Q: The target is a gamma-glutamylcyclotransferase family protein from Comamonadaceae.

Target sequence: MTLLFVYGSLKEGYPNAHVNRGRRLPGEYRTAMPYPMHLVESVLPCLFLAPGKGLPVKGQLFEVDDAALAAMDALERIGEPGGYQRVAIDVVPLDAPERPVQAFVYVQDPALLEREGPHPGPIDEYTPEHAKALRW

Starting minibinder: RELTPEQREIVRTARQLFAEIRRKMREKGLEEPSEEEIERRAERPARRGDGHLALSRLAKLLAMLD

Backbone model:
Amino acid sequence: MTLLFVYGSLKEGYPNAHVNRGRRLPGEYRTAMPYPMHLVESVLPCLFLAPGKGLPVKGQLFEVDDAALAAMDALERIGEPGGYQRVAIDVVPLDAPERPVQAFVYVQDPALLEREGPHPGPIDEYTPEHAKALRW
Amino acid sequence: RELTPEQREIVRTARQLFAEIRRKMREKGLEEPSEEEIERRAERPARRGDGHLALSRLAKLLAMLD
Repeated sequence: MTLLFVYGSLKEGYPNAHVNRGRRLPGEYRTAMPYPMHLVESVLPCLFLAPGKGLPVKGQLFEVDDAALAAMDALERIGEPGGYQRVAIDVVPLDAPERPVQAFVYVQDPALLEREGPHPGPIDEYTPEHAKALRW
Repeated sequence: RELTPEQREIVRTARQLFAEIRRKMREKGLEEPSEEEIERRAERPARRGDGHLALSRLAKLLAMLD
């Protein structure tokens, strides 16, 4: 079993929750360090691997097995051009930030933020309002 | 400048994804992407060498509409 921090569409109650077959741990979490999160193309929540920039990002923590992780890796197109990377970072409970845990997270190369936008951000949370607002 | 054969294939695949996205958005009563959005999200990235990034983003968008 592995820990996965999710901040975007894979969150419980969000558009790709059906792909996430993990077990949600209680509570809310955030990244221990700031990271840039932007709505890529105004719609896709993406966390960029630039620790120390952006904001601490709120999300959820899941316990996942190999099958669950493989399904999410496929959605995130790991190992493909333009896909995500899966890396380990420290996250903290919102109500106990002195107790960091290490978890995997899906991130993109910050150089991709320089590509044609718009990419609103940085934001600290992907919200239901963002998920409902599919704009072109 | 002209698209390469590989870039044209990427654009063709992207337009197939857009057709599915349009269908799902219509079913949900949402505003469908215009031809300008297809150009901005597929053709322009393909010309500058970002075609695979564009396909990856479209595929993820389509999954969000399920």

A: All structures and outcomes here are computed predictions, and none has been checked by experiment.

Q: What does the binder edit Glu32Ala do?

A: Predicted binding is essentially unchanged, and the starting design stays the running best. Glu32 sits in a loop and only grazes the target's Trp136, while alanine makes no steady contact, so there seems to be little to lose.

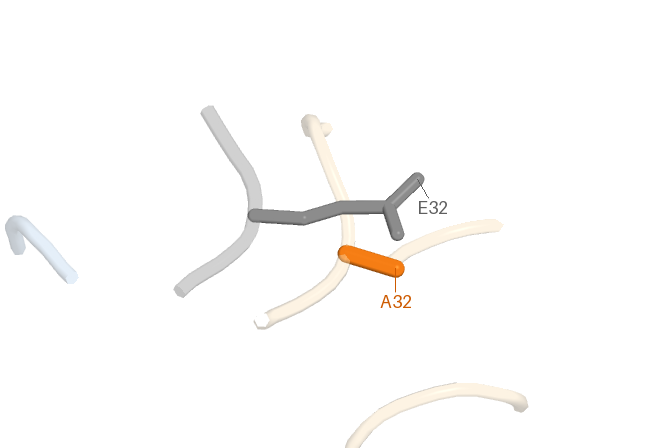
Glu32Ala, with the old side chain gray and the new one orange; target residues, blue in close-ups, are too distant to appear here. These views use one predicted model apiece and draw its polar contacts as dashes; the description keeps to bonds found in a majority of the models.

Q: How about Pro33Lys with Ser56Asp?

A: This candidate ranks lower and is dropped. Loop residue Pro33 rests against the target's Trp136, and Ser56, in helix 3, hydrogen-bonds to the target's Arg77 and Gly82 backbone. The edited binder cannot be placed reliably. Either new charge could be responsible; aspartate, for instance, cannot donate a hydrogen bond as serine does.

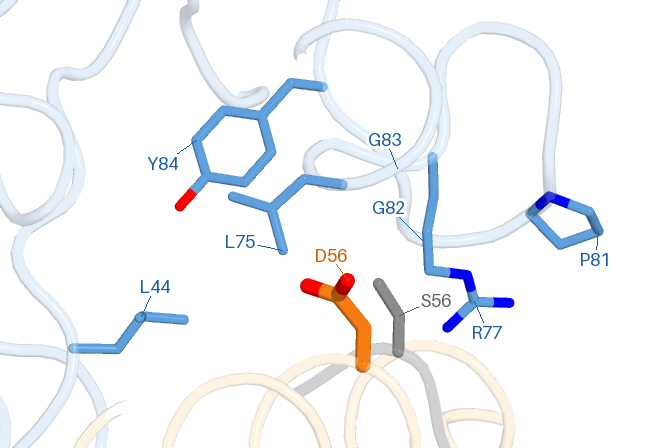
Ser56Asp near target residues Arg77, Gly82 and Tyr84.

Q: And Leu30Lys with Leu61Ala?

A: The modelled interaction gets weaker, so neither is kept. Leu30, in the loop, only brushes the target's Leu134, but Leu61 in helix 3 lies against its Val43 and Trp136. Alanine plausibly leaves that hydrophobic patch underfilled, though there is no dependable structure to show it.

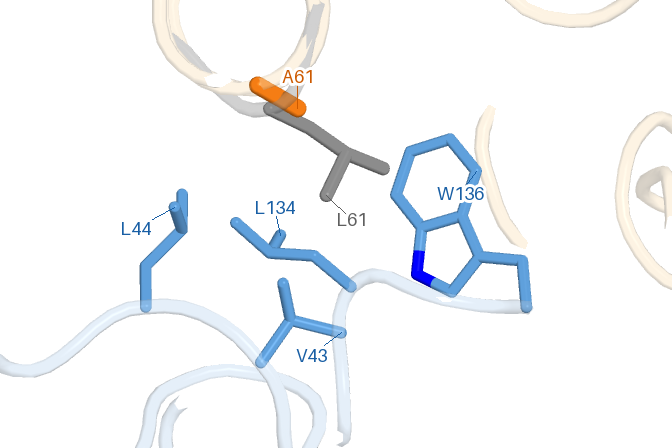
Leu61Ala beside the target's Val43, Leu44, Leu134 and Trp136.

Q: What happens with Asp50Gly and Arg57Lys?

A: Predicted binding is reduced, and the running best stands. Both original helix 3 residues form salt bridges, Asp50 to the target's Arg115 and Arg57 to its Glu41. The new arrangement is uncertain, but glycine removes a charge and may loosen the helix, while lysine lacks arginine's broad hydrogen-bonding tip.

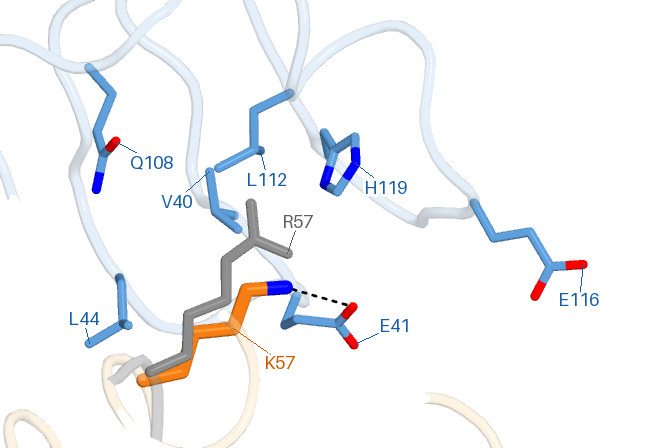
Arg57Lys among target residues including Val40, Glu41 and Leu44.

Q: What about Arg41Lys, Leu53Ala and Arg57Lys together?

A: That candidate is predicted to bind far worse and is discarded. Arg41, in helix 2, engages the target's Glu41 and Trp136; Leu53, in helix 3, covers its Gly82, Leu112 and Arg115; and Arg57 lies across its Val40 and Leu44. No trustworthy pose emerges. The charges are preserved, so lost packing or hydrogen-bond geometry is a likelier cause.

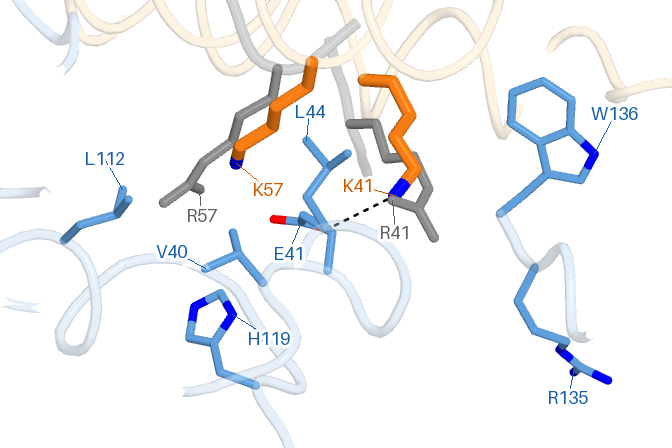
Arg57Lys and Arg41Lys with the target's Val40, Glu41, Leu44 and Trp136.

Q: And Arg41Lys alone?

A: It ranks about level and is not adopted. Lysine keeps the salt bridge to the target's Glu41 and the packing against Trp136, losing the hydrogen bond to Glu41's backbone. That bond seems dispensable, and the previous drop probably involves the other edits.

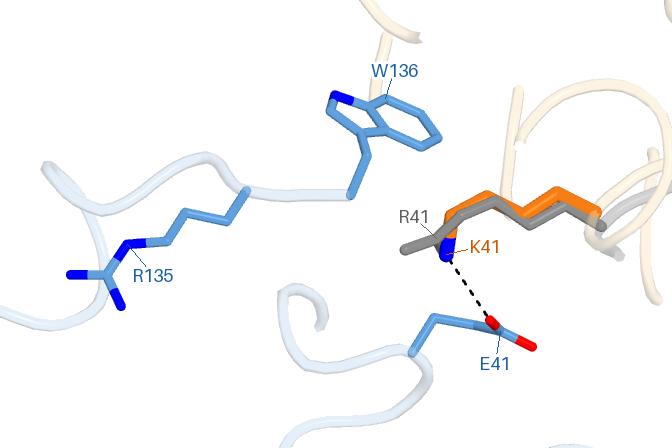
Arg41Lys next to target residues Glu41, Arg135 and Trp136.

Q: How does Met25Thr fare?

A: The modelled interaction is about as strong as before, so the start remains the running best. Met25 reaches from helix 1 to the target's Leu134 and Trp136, which the shorter threonine hardly meets. This suggests that methionine's packing adds little.

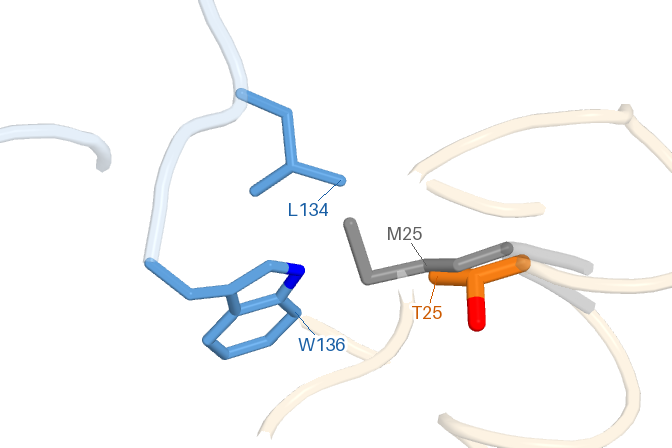
Met25Thr with the target's Leu134 and Trp136.

Q: What does Ser56Thr do?

A: It is predicted to stabilize the complex and becomes the running best. Threonine keeps the hydrogen bond to the target's Gly82 backbone, trades the one to Arg77 for packing, and also meets Tyr84. The binder's Lys60 now leans on that tyrosine too. The added methyl group probably fills spare room while the hydroxyl stays anchored.

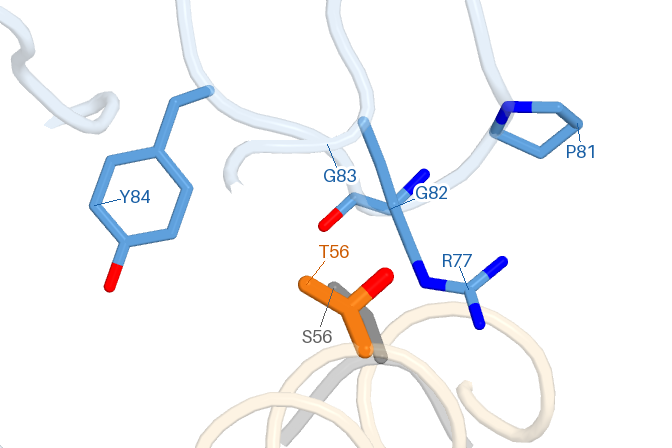
Ser56Thr alongside target residues Arg77, Gly82 and Tyr84.

Q: What comes of Arg41Phe with Met64Glu?

A: The pair ranks lower and is left behind. Phenylalanine still touches the target's Trp136 but cannot form the salt bridge to Glu41, and the binder's Arg57 loses its bridge there as well. Glu64, in helix 3, retains methionine's contact with the target's Pro15 and adds a backbone hydrogen bond to Asn16. Disturbed charge pairing may outweigh that gain, although the edits are not separated.

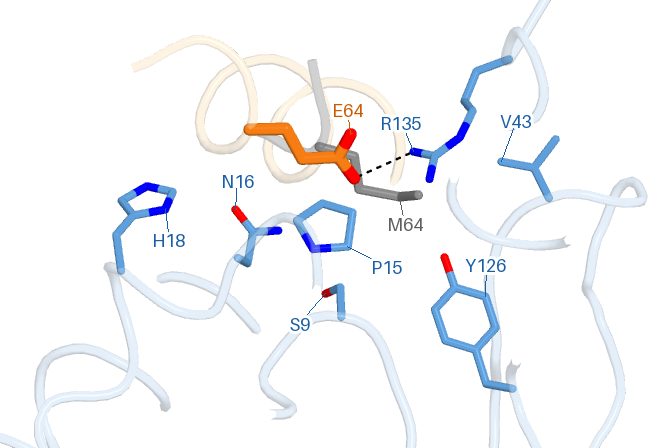
Met64Glu near the target's Ser9, Pro15, Asn16 and His18.

Q: And Glu31Pro, His52Phe and Ala63Ser?

A: Predicted binding barely moves, so none is carried forward. In the loop, proline gives up a backbone hydrogen bond to the target's Trp136. In helix 3, phenylalanine sits on the target's Pro81 as histidine does, and Ser63 hydrogen-bonds to its Asn16, which alanine only skims. The effects may be small or may cancel.

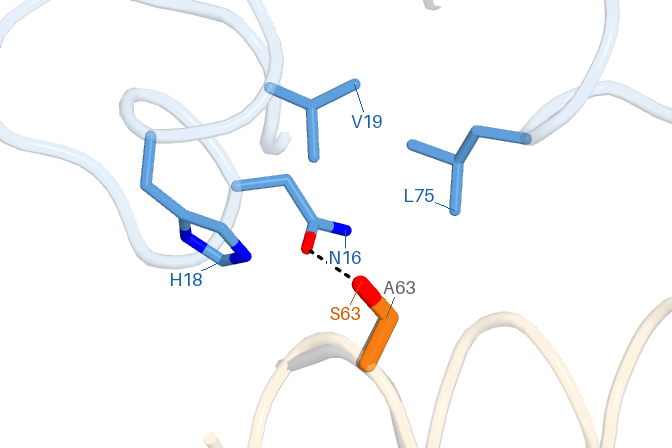
Ala63Ser with target residues Asn16, His18, Val19 and Leu75.

Q: What about Ala59Ser, Leu61Ile and Ala63Ser?

A: The modelled interaction gets stronger, and all three helix 3 edits join the running best. Leu61 contacts the target's Leu134 and Trp136 beforehand, whereas Ile61 fits against Val43, Leu44 and Trp136. Ser63 again bonds to the target's Asn16, and Ser59 has no steady partner where alanine grazes its Arg77. Isoleucine's branching may suit the hydrophobic patch, but this candidate cannot apportion credit.

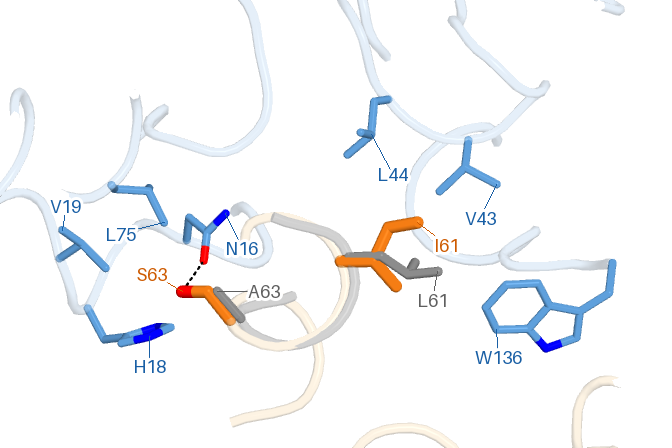
Leu61Ile and Ala63Ser with the target's Asn16, Val43, Leu44 and Trp136.

Q: How does Glu32Ala fare on this background?

A: Here it is predicted to bind better, and it is kept. Alanine still makes no steady contact where glutamate brushes the target's Trp136, so local contacts do not explain it. Elsewhere, the binder's Arg57 gains a hydrogen bond to the target's Gln108 and a salt bridge to its Glu116, which the binder's Arg44 and Arg48 give up. The effect appears indirect and dependent on the earlier edits.

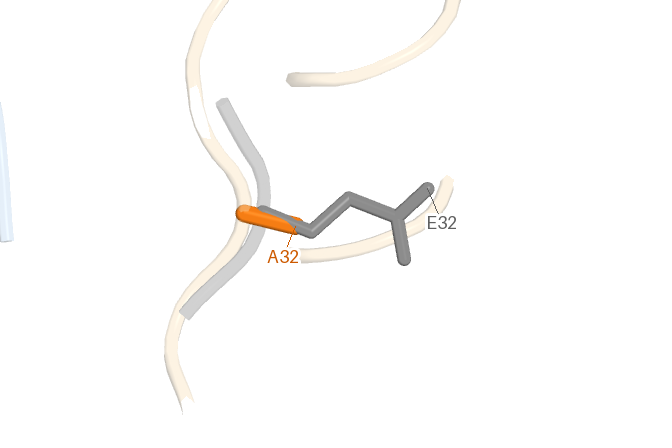
Glu32Ala, with no target residue near enough to draw.

Q: What happens with Thr56Ala and Lys60Arg?

A: Predicted binding is sharply reduced, and both are dropped. Alanine loses threonine's hydrogen bonds to the target's Arg77 and Gly82, and its packing against Tyr84. One helical turn along, Arg60 retains lysine's salt bridge to the target's Glu76 and hydrogen bond to Tyr84, but loses packing against Leu75 and Glu76 and a backbone hydrogen bond to Asn16. Both edits could contribute.

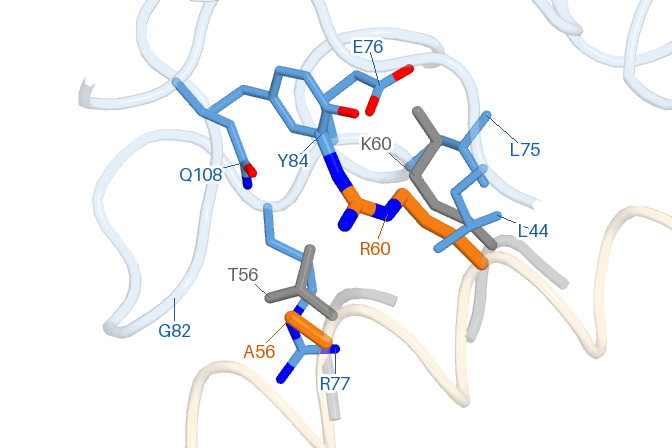
Lys60Arg and Thr56Ala amid the target's Leu75, Glu76, Arg77, Gly82 and Tyr84.

Q: And Arg57His with Lys60Arg?

A: This candidate ranks far lower, leaving the running best in place. Histidine still meets the target's Val40 and Leu44 but loses the links to Gln108 and Glu116, plausibly because it is shorter and mostly neutral. Arg60 sheds the same contacts as before, despite a new hydrogen bond to the target's Pro45 backbone. Its presence in both large drops suggests a site shaped for lysine, without proving it.

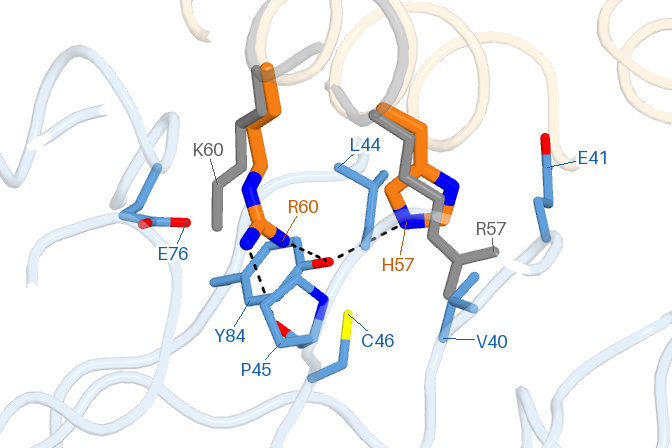
Lys60Arg and Arg57His with target residues Val40, Leu44, Pro45, Glu76 and Tyr84.

Q: What do Met25Ala and Glu31Ala do?

A: Together they are predicted to stabilize the complex, giving a new running best. By this stage Met25 only skims the target's Leu134, and Glu31 has no steady partner. Ala25 makes no lasting contact, but the backbone of Ala31 hydrogen-bonds to the target's Trp136. The binder's Leu30 also settles on Leu134, and its Arg41 and Ser59 bond to the target's Ser42 and Arg77, respectively. Some contacts vanish, including Thr56's hydrogen bond to that arginine. Trimming idle side chains may let the loop seat better.

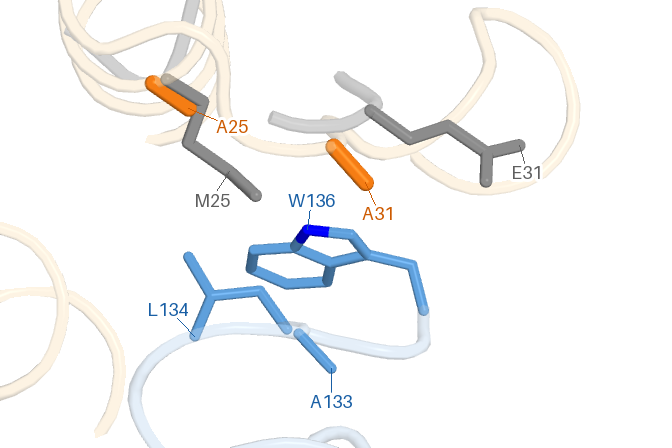
Glu31Ala and Met25Ala, with the old binder laid onto the new pose, near the target's Ala133, Leu134 and Trp136.

Q: How about Ile61Leu?

A: The modelled interaction gets much weaker, so isoleucine stays. Leucine still touches the target's Val43, Leu44 and Trp136 but no longer its Glu41, and the binder's Arg41 loses its hydrogen bond to the target's Ser42. These side chains are isomers, so this isolated edit points to shape: branching near the backbone seems to fit better.

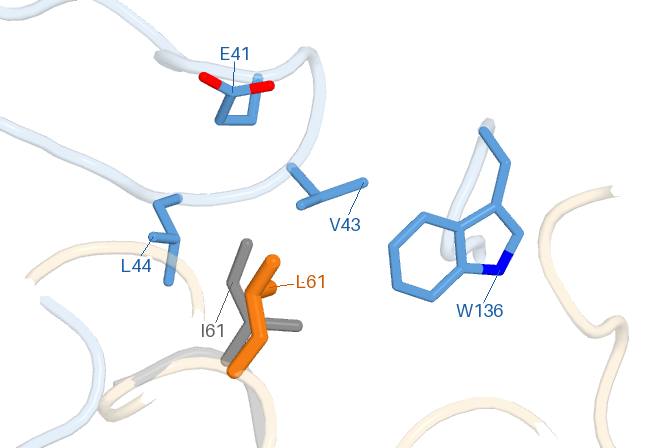
Ile61Leu against target residues Glu41, Val43, Leu44 and Trp136.

Q: What does Asp50Glu do?

A: It is predicted to destabilize the complex and is not kept. Both acids form a salt bridge with the target's Arg115 and sit near its like-charged Glu116. Glutamate adds packing against Arg115, while the binder's Arg48 loses contact with it. The contacts give no clear explanation, though the extra length may be awkward here.

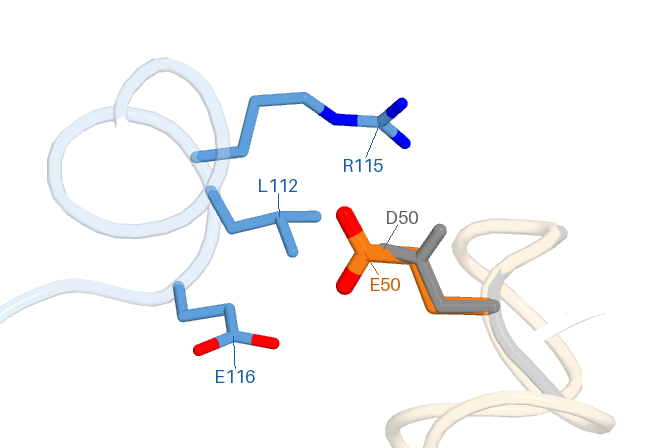
Asp50Glu beside the target's Leu112, Arg115 and Glu116.

Q: Which design is best overall?

A: The one carrying Met25Ala, Glu31Ala, Glu32Ala, Ser56Thr, Ala59Ser, Leu61Ile and Ala63Ser. It ranks far higher than the start, and its interface is predicted with confidence.

Final sequence: RELTPEQREIVRTARQLFAEIRRKAREKGLAAPSEEEIERRAERPARRGDGHLALTRLSKILSMLD

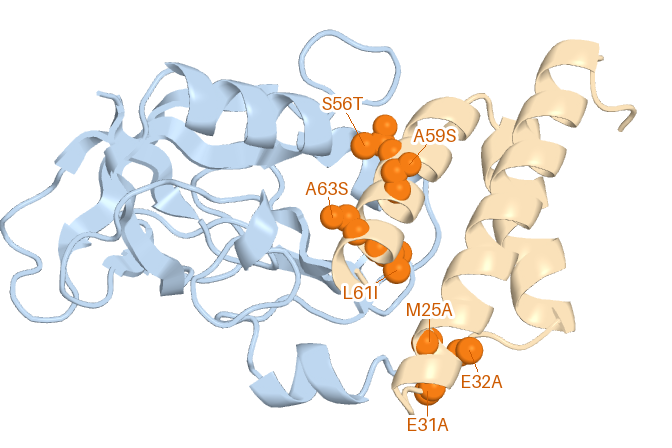
The whole final complex, with the target pale blue, the binder pale orange and side chains that differ from the start as orange spheres.

Q: So what does this target want from a binder?

A: The predictions favor a closely fitted helix 3. The clearest evidence is for beta-branched residues: Ile61 against the target's Glu41, Val43, Leu44 and Trp136, and Thr56 packing against its Arg77 and Tyr84 while bonding to the Gly82 backbone. Aspartate is preferred to glutamate at binder position 50, facing the target's Arg115.

With less certainty, because their edits come in groups, the predictions favor Leu53 on the target's Leu112, Arg57 reaching its Gln108 and Glu116, Lys60 paired with its Glu76, and small hydroxyl side chains at 59 and 63 for its Arg77 and Asn16. Outside that helix, they favor a positive charge at binder position 41 for the target's Glu41, Pro33 against its Trp136, and alanines at 25, 31 and 32.

The changes to avoid are leucine at binder position 61 and glutamate at 50, and probably arginine at 60, shorter residues at 53 or 57, and loss of the hydroxyl at 56. In these models, matching charge or hydrophobicity is often not enough unless the side chain's shape also fits.